# Minibinder design against a bacterial PqqD family protein

The binder covered a surface built from the strands, helices and loops of the target, a PqqD family protein from unclassified bacteria. A largely hydrophobic stretch ran across it, bordered by arginines and lysines.

Target sequence: MLSRLFNRQAQRFAGIDFLDLIPVGGVPYERDPADQRVVLLMPRYRDFFFGRLIQPRLGPEKRFVRMKLDARGSYLWGQMDGRRRIGDLVAGFREAFPEDGAQAPERISGYLYNMYEQKLLIFKNLR

Starting binder sequence (87 residues): GRKKRMKELAEEIKSLVEEEEFGKAREFLDELEEIVEQIEKKEAFKEPLKNLAKALERGDYELALVRVNNVERLVNVYIVLSAFEPD

This is the structural model for those sequences.
């Protein structure tokens, strides 16, 4: 029973090559006209009380916290079209940022997994 | 580094709020505010940090807990989204 609780995420990923997952953005976003970087619009309140009762009643400008991505994050977010697998994103990233070297697959995979954990994206083909 | 300190501060403030040590929580919040002024993404933190400070000054336990959880979430998101940045 306890191992089931601690392994809930591991069970979802069992038998899956992470590079085969298809990420899809899970929050609204804008592009900054000055530099074309992605700005994520994260819900301001996520807790049960404020997230369910207050957030929907706020005006549009007060519903979100704006979190601007760097150039590499903006590239990855922009390439997430609901069809590309993570492996495809890694390949494109290596062409766009060749200076990041051989560790790009691990860094990108970790980055996307961490975004998934923060509920900023989902994986379309994850049960 | 700076990201590590931000995470430690968010966790410490939350622990102190849970113990209703609002004065001590405010002291750590002051340090977090100083660090946030040095990062590019400081505008995302402005209102959340201000709202936590107000909750601590009022001594409102339930509100302070909600506000510190929100600050902790934003620190964690900032750390994730800035993973390609040096520091």
């Amino acid at each position: 029973m306890l191992s089931r609780l601690f392994n809930r995420q591991a069970q979802r990923f069992a038998g899956i090559d992470f590079l085969d997952l298809i990420p899809v953005g899970g929050v609204p976003y804008e592009r900054d006209p000055a530099d074309q970087r992605v700005v994520l619009l994260m819900p301001r309140y996520r807790d049960f009380f404020f997230g369910r009762l207050i957030q929907p009643r706020l005006g549009p400008e007060k519903r979100f916290v704006r979190m601007k991505l760097d150039a590499r994050g903006s590239y990855l977010w922009g390439q997430m079209d609901g069809r590309r697998r993570i492996g495809d994103l890694v390949a494109g990233f290596r062409e766009a940022f060749p200076e990041d070297g051989a560790q790009a697959p691990e860094r990108i995979s970790g980055y996307l997994y961490n975004m998934y954990e923060q509920k900023l994206l989902i994986f379309k083909n994850l049960r | 580094g700076r990201k590590k300190r931000m995470k430690e501060l968010a966790e410490e403030i939350k622990s102190l709020v849970e113990e209703e040590e609002f004065g001590k929580a405010r002291e750590f919040l002051d340090e977090l505010e100083e660090i946030v002024e040095q990062i590019e993404k400081k505008e995302a933190f402005k209102e959340p940090l201000k709202n936590l400070a107000k909750a601590l000054e009022r001594g409102d336990y339930e509100l302070a807990l909600v506000r510190v959880n929100n600050v902790e979430r934003l620190v964690n998101v900032y750390i994730v989204l800035s993973a390609f940045e040096p520091d």

Binder helix 4 lay across target M42, V65, M67 and M115, and the loop after it reached toward target Y111. Binder helix 3 ran beside target M67 and R44. All structures and all gains, losses and neutral effects described here are computational estimates, not measurements. Each variant was built on, and compared with, the best design up to that point, called the working design.

## Helices 3 and 4 along the target's strands

The V77I mutation was predicted to spare affinity for the target. In helix 4, valine had rested against target M42, M67 and Q118. Isoleucine kept M42 and Q118 but lost M67, so its extra carbon found no new partner. V77 stayed.

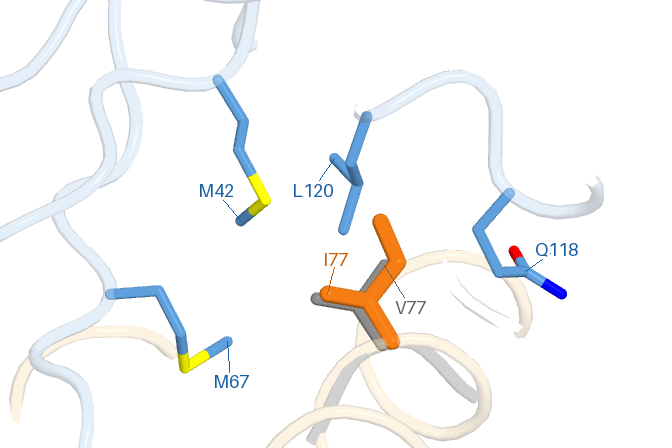
V77I beside target M42, M67, Q118 and L120, with the old side chain gray, the new one orange and target residues blue. Here and below, any dashes link polar atoms that lie close in one sampled model; the text counts only contacts that most of the models share.

N70R, also in helix 4, was computed to be flat for binding. Asparagine had only grazed target R44, whereas arginine lay against target Y45. Binder Y78 gained contact with target M67, but binder R73 lost a hydrogen bond to the backbone of target P43. These changes may have cancelled, and the mutation was not kept.

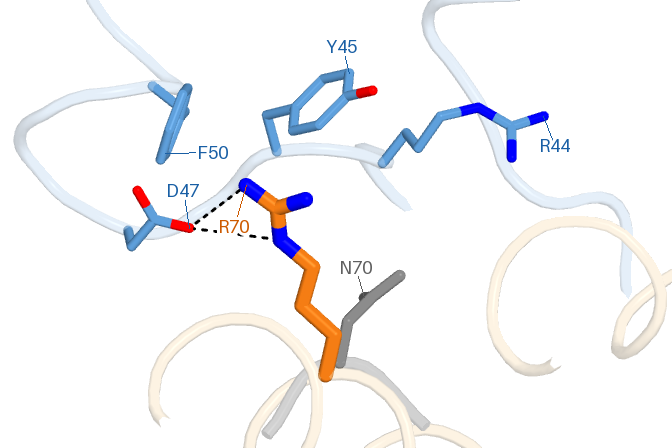
N70R with target R44, Y45, D47 and F50.

Together, E47S and A83V rendered the binder far less potent in the prediction. Helix 3's E47 had formed a salt bridge with target R44, and A83, in the loop after helix 4, had touched target Y111. The variant could not be placed reliably on the target, leaving no new contacts to separate the two effects. Both were dropped.

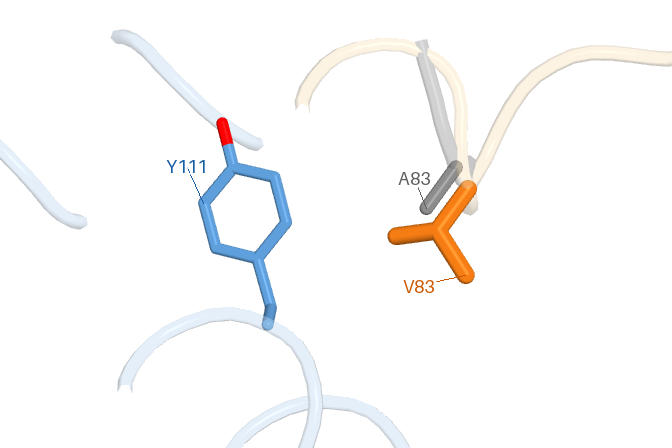
A83V next to target Y111.

The A44L variant showed greatly reduced predicted binding and had no dependable bound structure. Alanine in helix 3 had sat against target M67. A side chain that short lets a helix approach closely, and leucine may have been too bulky for the gap. A44 remained.

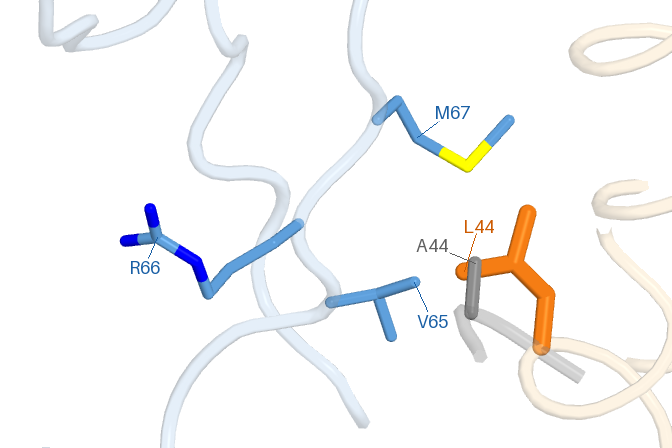
A44L with target V65, R66 and M67.

Were the binder to take on L74E, the expected result would be a large loss of binding. This helix 4 leucine had covered target V65, and with glutamate no convincing complex emerged. A carboxylate pressed against valine gives up water without gaining a polar partner, a plausible cause. The mutation was discarded.

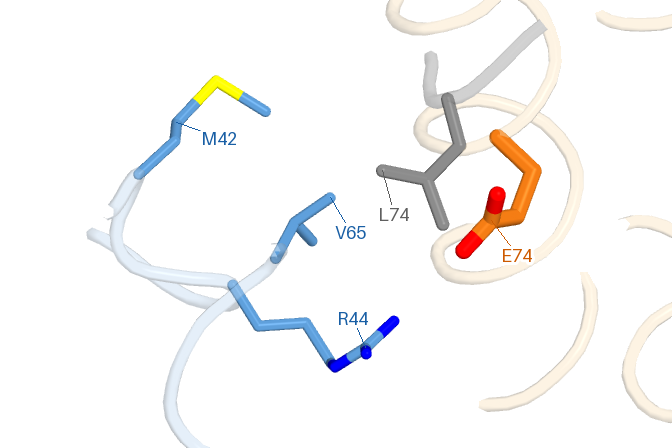
L74E near target M42, R44 and V65.

If E47R were made, predicted binding would be about the same. Arginine gave up glutamate's salt bridge to target R44, leaned on target K62 and put positive charge near both. Tolerance of this reversal suggested that the bridge contributed little. The working design was still the starting sequence.

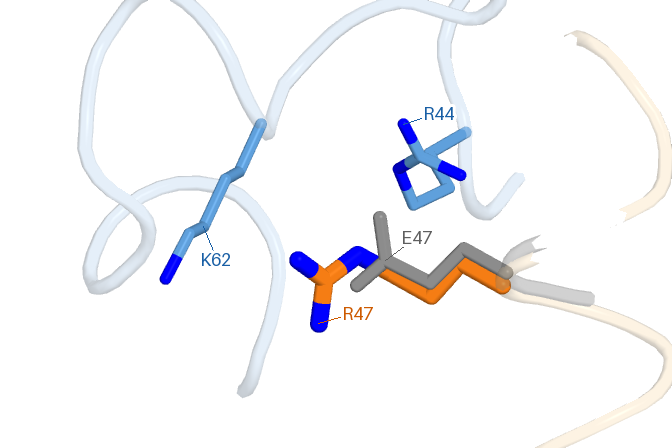
E47R with target R44 and K62.

## Target R44 and the pocket around binder F84

The paired mutations N70E and L74I boosted predicted affinity. Where asparagine had hardly reached target R44, glutamate formed a salt bridge with it and also lay against target Y45. Isoleucine preserved leucine's hydrophobic contact with target V65. The new charge pair was an appealing explanation, but neither mutation was tested alone. Both entered the working design.

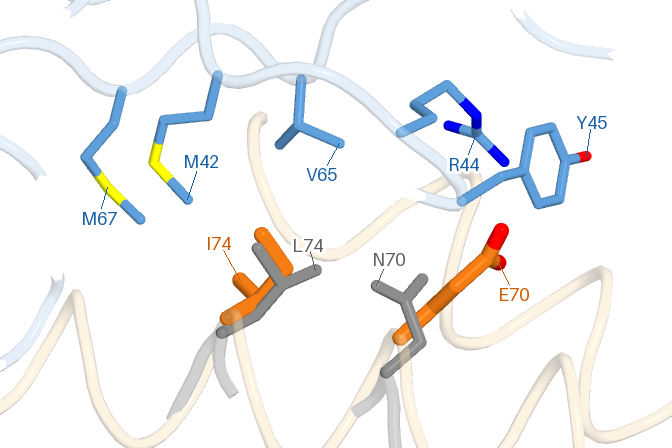
N70E and L74I with target M42, R44, Y45, V65 and M67.

P48I with F84V was computed to be strongly negative for binding. In helix 3, isoleucine met target V65, which proline had only brushed. In the terminal loop, phenylalanine had filled a pocket of target R72, L76, F93, R107 and Y111. Valine kept R72 and Y111, touched G73 and hydrogen-bonded to R107 through its backbone, but lost L76 and F93. Gains elsewhere, including a salt bridge from binder E85 to target R72, did not compensate. An underfilled pocket seemed likely, though P48I may have contributed, and the pair was rejected.

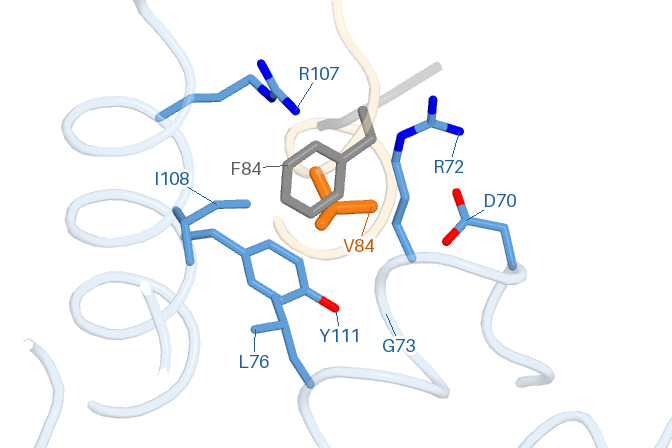
F84V among target R72, G73, L76, R107 and Y111.

P48D alone rendered the modelled binder more potent. Proline had made little contact, whereas aspartate nestled against target R44 in a salt bridge, and binder N51 gained a hydrogen bond to target Y45. Polar pairing here apparently outweighed some costs: binder E40, K41 and R67 lost interactions with target R37, M67 and Y45, respectively, and binder E70 came near the like-charged target D47. D48 was carried forward.

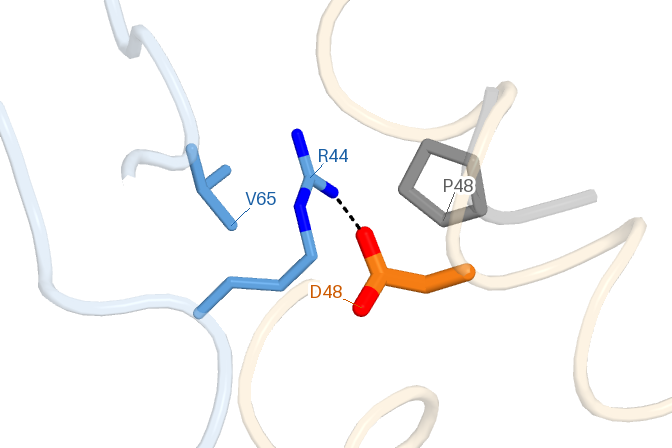
P48D with target R44 and V65.

## Helix 4 and the terminal loop

The R73H and A83I variant showed reduced predicted binding. Helix 4's arginine had hydrogen-bonded to the backbone of target P43 while lying against the like-charged target R46. Histidine hydrogen-bonded to R46 instead, and isoleucine retained alanine's contact with target Y111. Binder L81 gained Y111 but lost target L40. Either the missing backbone bond or crowding at position 83 could have mattered, and neither mutation was kept.

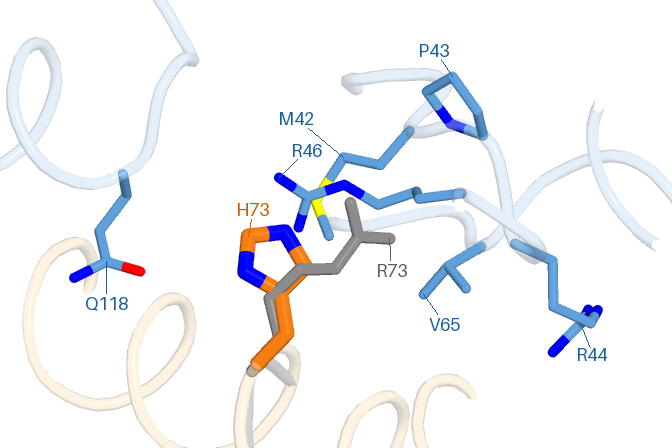
R73H with target P43, R44 and R46.

Were the binder to take on V77L and L81H, the modelled result would be a severe loss of binding. No trustworthy placement was found. V77 had touched target M42, M67 and Q118, while L81 had been enclosed by target L40, M67, L69, M115 and L120. Polar histidine would suit that greasy pocket poorly, although leucine at 77 could also have interfered. Both original residues stayed.

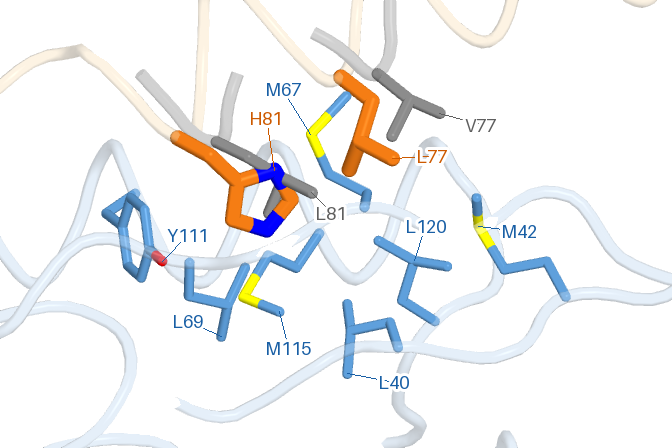
V77L and L81H with target L40, M42, M67, L69, M115 and L120.

If V77I were made in this later working design, predicted binding would be essentially untouched. Isoleucine again held target M42 and Q118 and let go of M67, which binder K41 now contacted. The position seemed to accept either branched residue, and valine was retained.

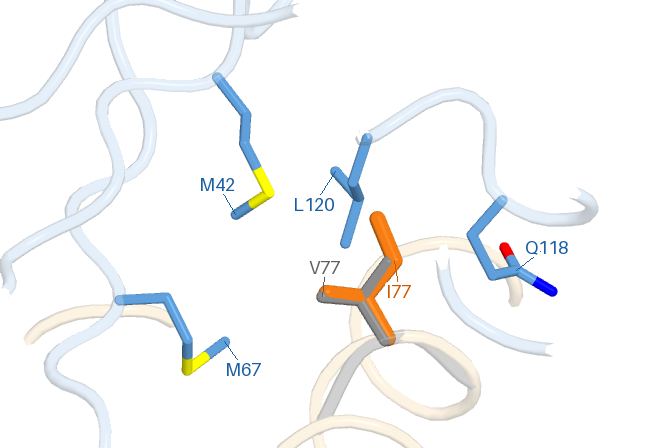
V77I with target M42, M67, Q118 and L120.

The A83V mutation on its own compromised predicted affinity. Valine touched target Y111 just as alanine had, and binder K41 gained target M67, so the contacts did not explain the decline. Still, every variant with a larger, branched residue at 83 had fared worse, suggesting limited room or a loop shape that favored alanine. A83 stayed.

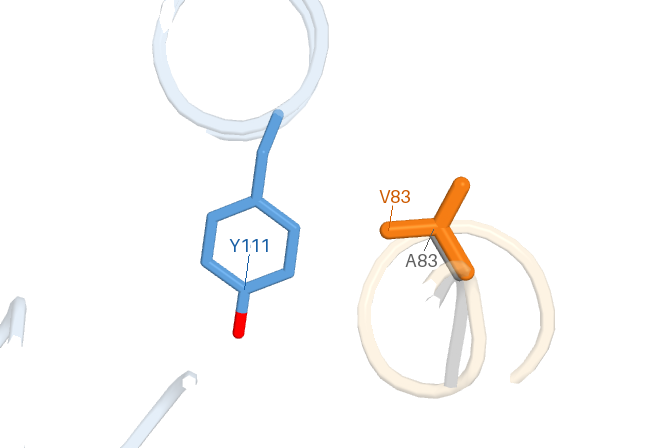
A83V against target Y111.

## The strand around target M67

A44I combined with N76S was computed to be negative for binding. Isoleucine maintained alanine's contact with target M67, and serine in helix 4, like asparagine before it, scarcely met target Q118. The contacts offered no clear cause. Crowding at 44 would agree with A44L, but N76S could not be excluded, and the pair was set aside.

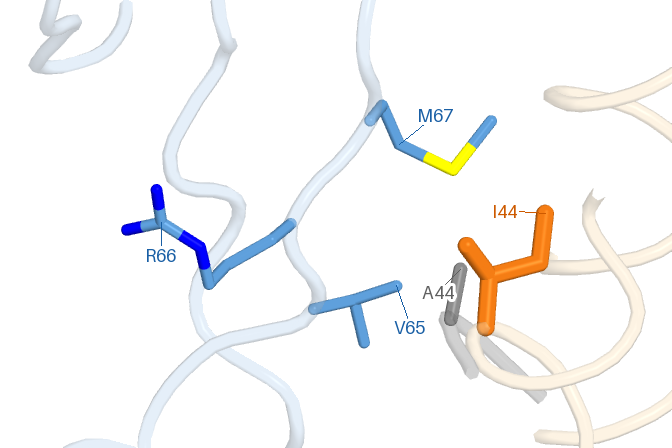
A44I with target V65, R66 and M67.

K41N rendered the binder more potent by prediction. Lysine, in the loop before helix 3, had only skimmed target M67 and K68. Asparagine settled against both and hydrogen-bonded to the K68 backbone. Binder E40 recovered its salt bridge with target R37 and the backbone of binder L81 bonded to target Y111, although binder V77 lost target M67. A short, neutral amide probably suited this positively charged edge, and N41 joined the working design.

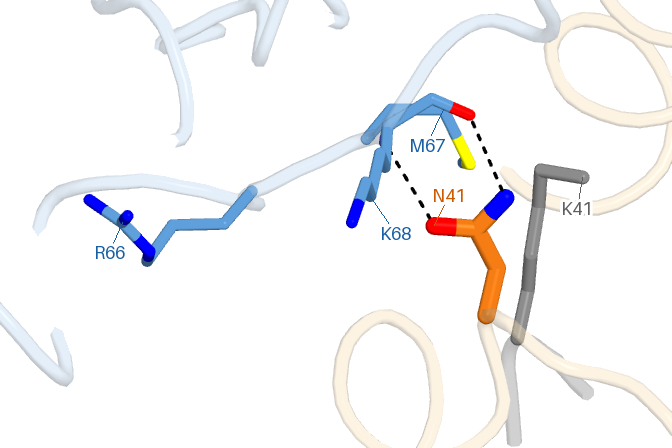
K41N with target R66, M67 and K68.

## Helix 3 and its preceding loop

The D48R variant showed reduced computed binding. Aspartate's salt bridge with target R44 gave way to two neighboring positive charges, and binder N51 and E70 both lost target Y45. Binder E47 formed a bridge to R44, but this apparently did not offset the repulsion and lost contacts. D48 was retained.

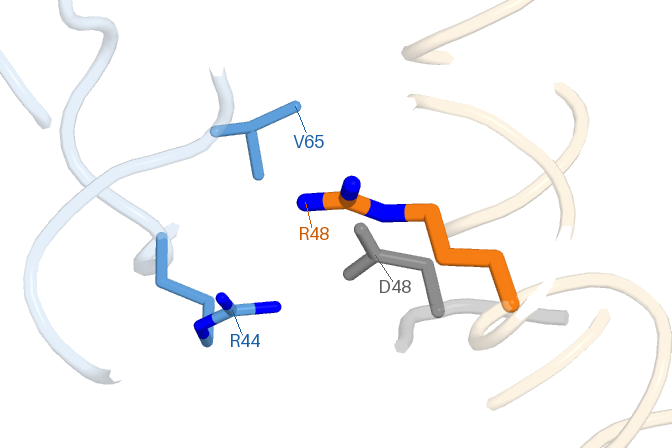
D48R with target R44 and V65.

Were the binder to take on D48N, the predicted result would be little change in binding. Asparagine stayed against target R44 and replaced the salt bridge with a hydrogen bond, while binder R73 lost contact with target R46. A short side chain able to accept a hydrogen bond therefore seemed sufficient, even without a charge. The working design kept aspartate.

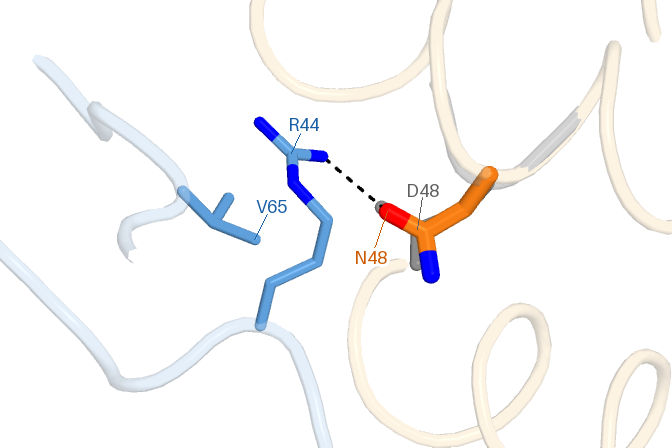
D48N with target R44 and V65.

If N41R and D48P were made, modelled binding would be compromised. Arginine kept target M67 and the bond to the K68 backbone, but brought positive charge near target R37. Proline all but abandoned target R44, and the hydrogen bonds from binder N51 to target Y45 and binder L81 to target Y111 disappeared. Since the pair restored both a basic residue at 41 and proline at 48, either could have been responsible. Neither was adopted.

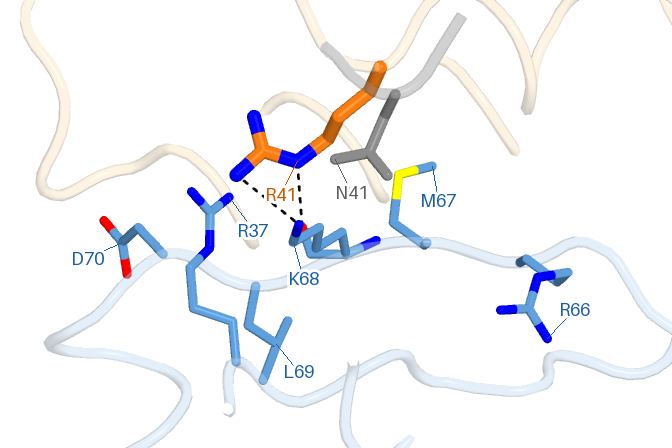
N41R with target R37, R66, M67 and K68.

The E47L mutation spared predicted affinity. Leucine lay along target R44 and K62, as glutamate had in the working design, while binder N51 lost its hydrogen bond to target Y45. As with E47R, the charge at this position appeared to matter little. E47 stayed.

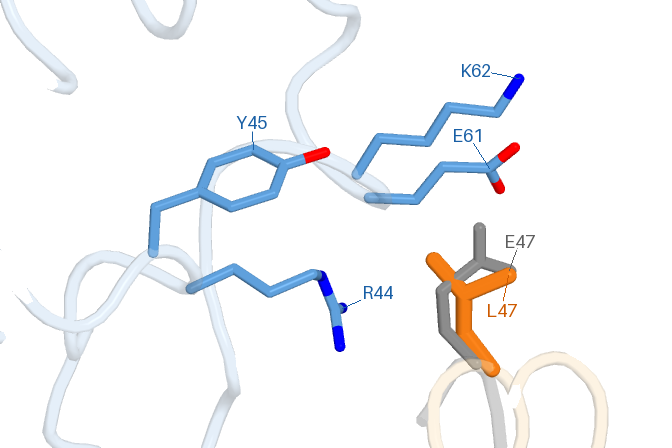
E47L with target R44, Y45, E61 and K62.

## The complete interface

The best design overall carried K41N, P48D, N70E and L74I. Its predicted binding was far better than that of the starting design, and its interface was modelled with confidence.

Final binder sequence: GRKKRMKELAEEIKSLVEEEEFGKAREFLDELEEIVEQIENKEAFKEDLKNLAKALERGDYELALVRVNEVERIVNVYIVLSAFEPD

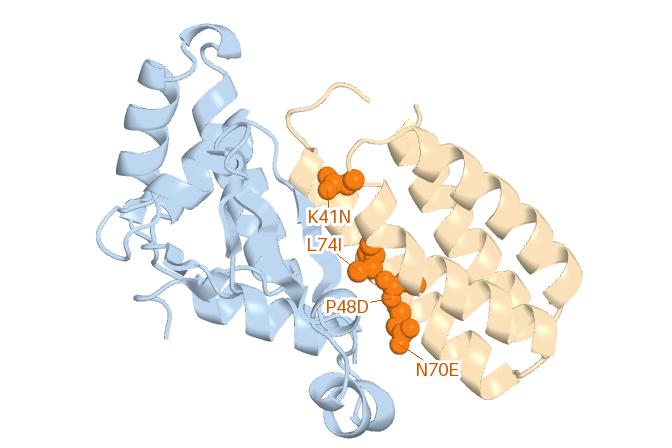
The final complex, with the target pale blue, the binder pale orange and side chains that differ from the start as orange spheres.

## What the target wants from a binder

The predictions favored a hydrophobic center: binder leucine or isoleucine at 74 over target V65, and valine or isoleucine at 77 against target M42. Binder L81 filled the pocket by target L40, L69 and M115, and binder F84 reached target L76 and F93. Both looked worth preserving, though they were only mutated in pairs with other positions. Alanine was preferred at binder 44 and 83, facing target M67 and Y111.

Along the basic rim, the predictions favored short polar residues: asparagine at binder 41 for the target K68 backbone, and aspartate or asparagine at binder 48 for target R44. Glutamate at binder 70 was favored together with I74, although in the final model it touched target Y45 without its earlier salt bridge. Binder position 47 tolerated acidic, basic and hydrophobic side chains.

The predictions argued against glutamate at binder 74, arginine at 48 and added bulk at 44 or 83. More tentatively, they also argued against a polar residue at 81 or a smaller one at 84.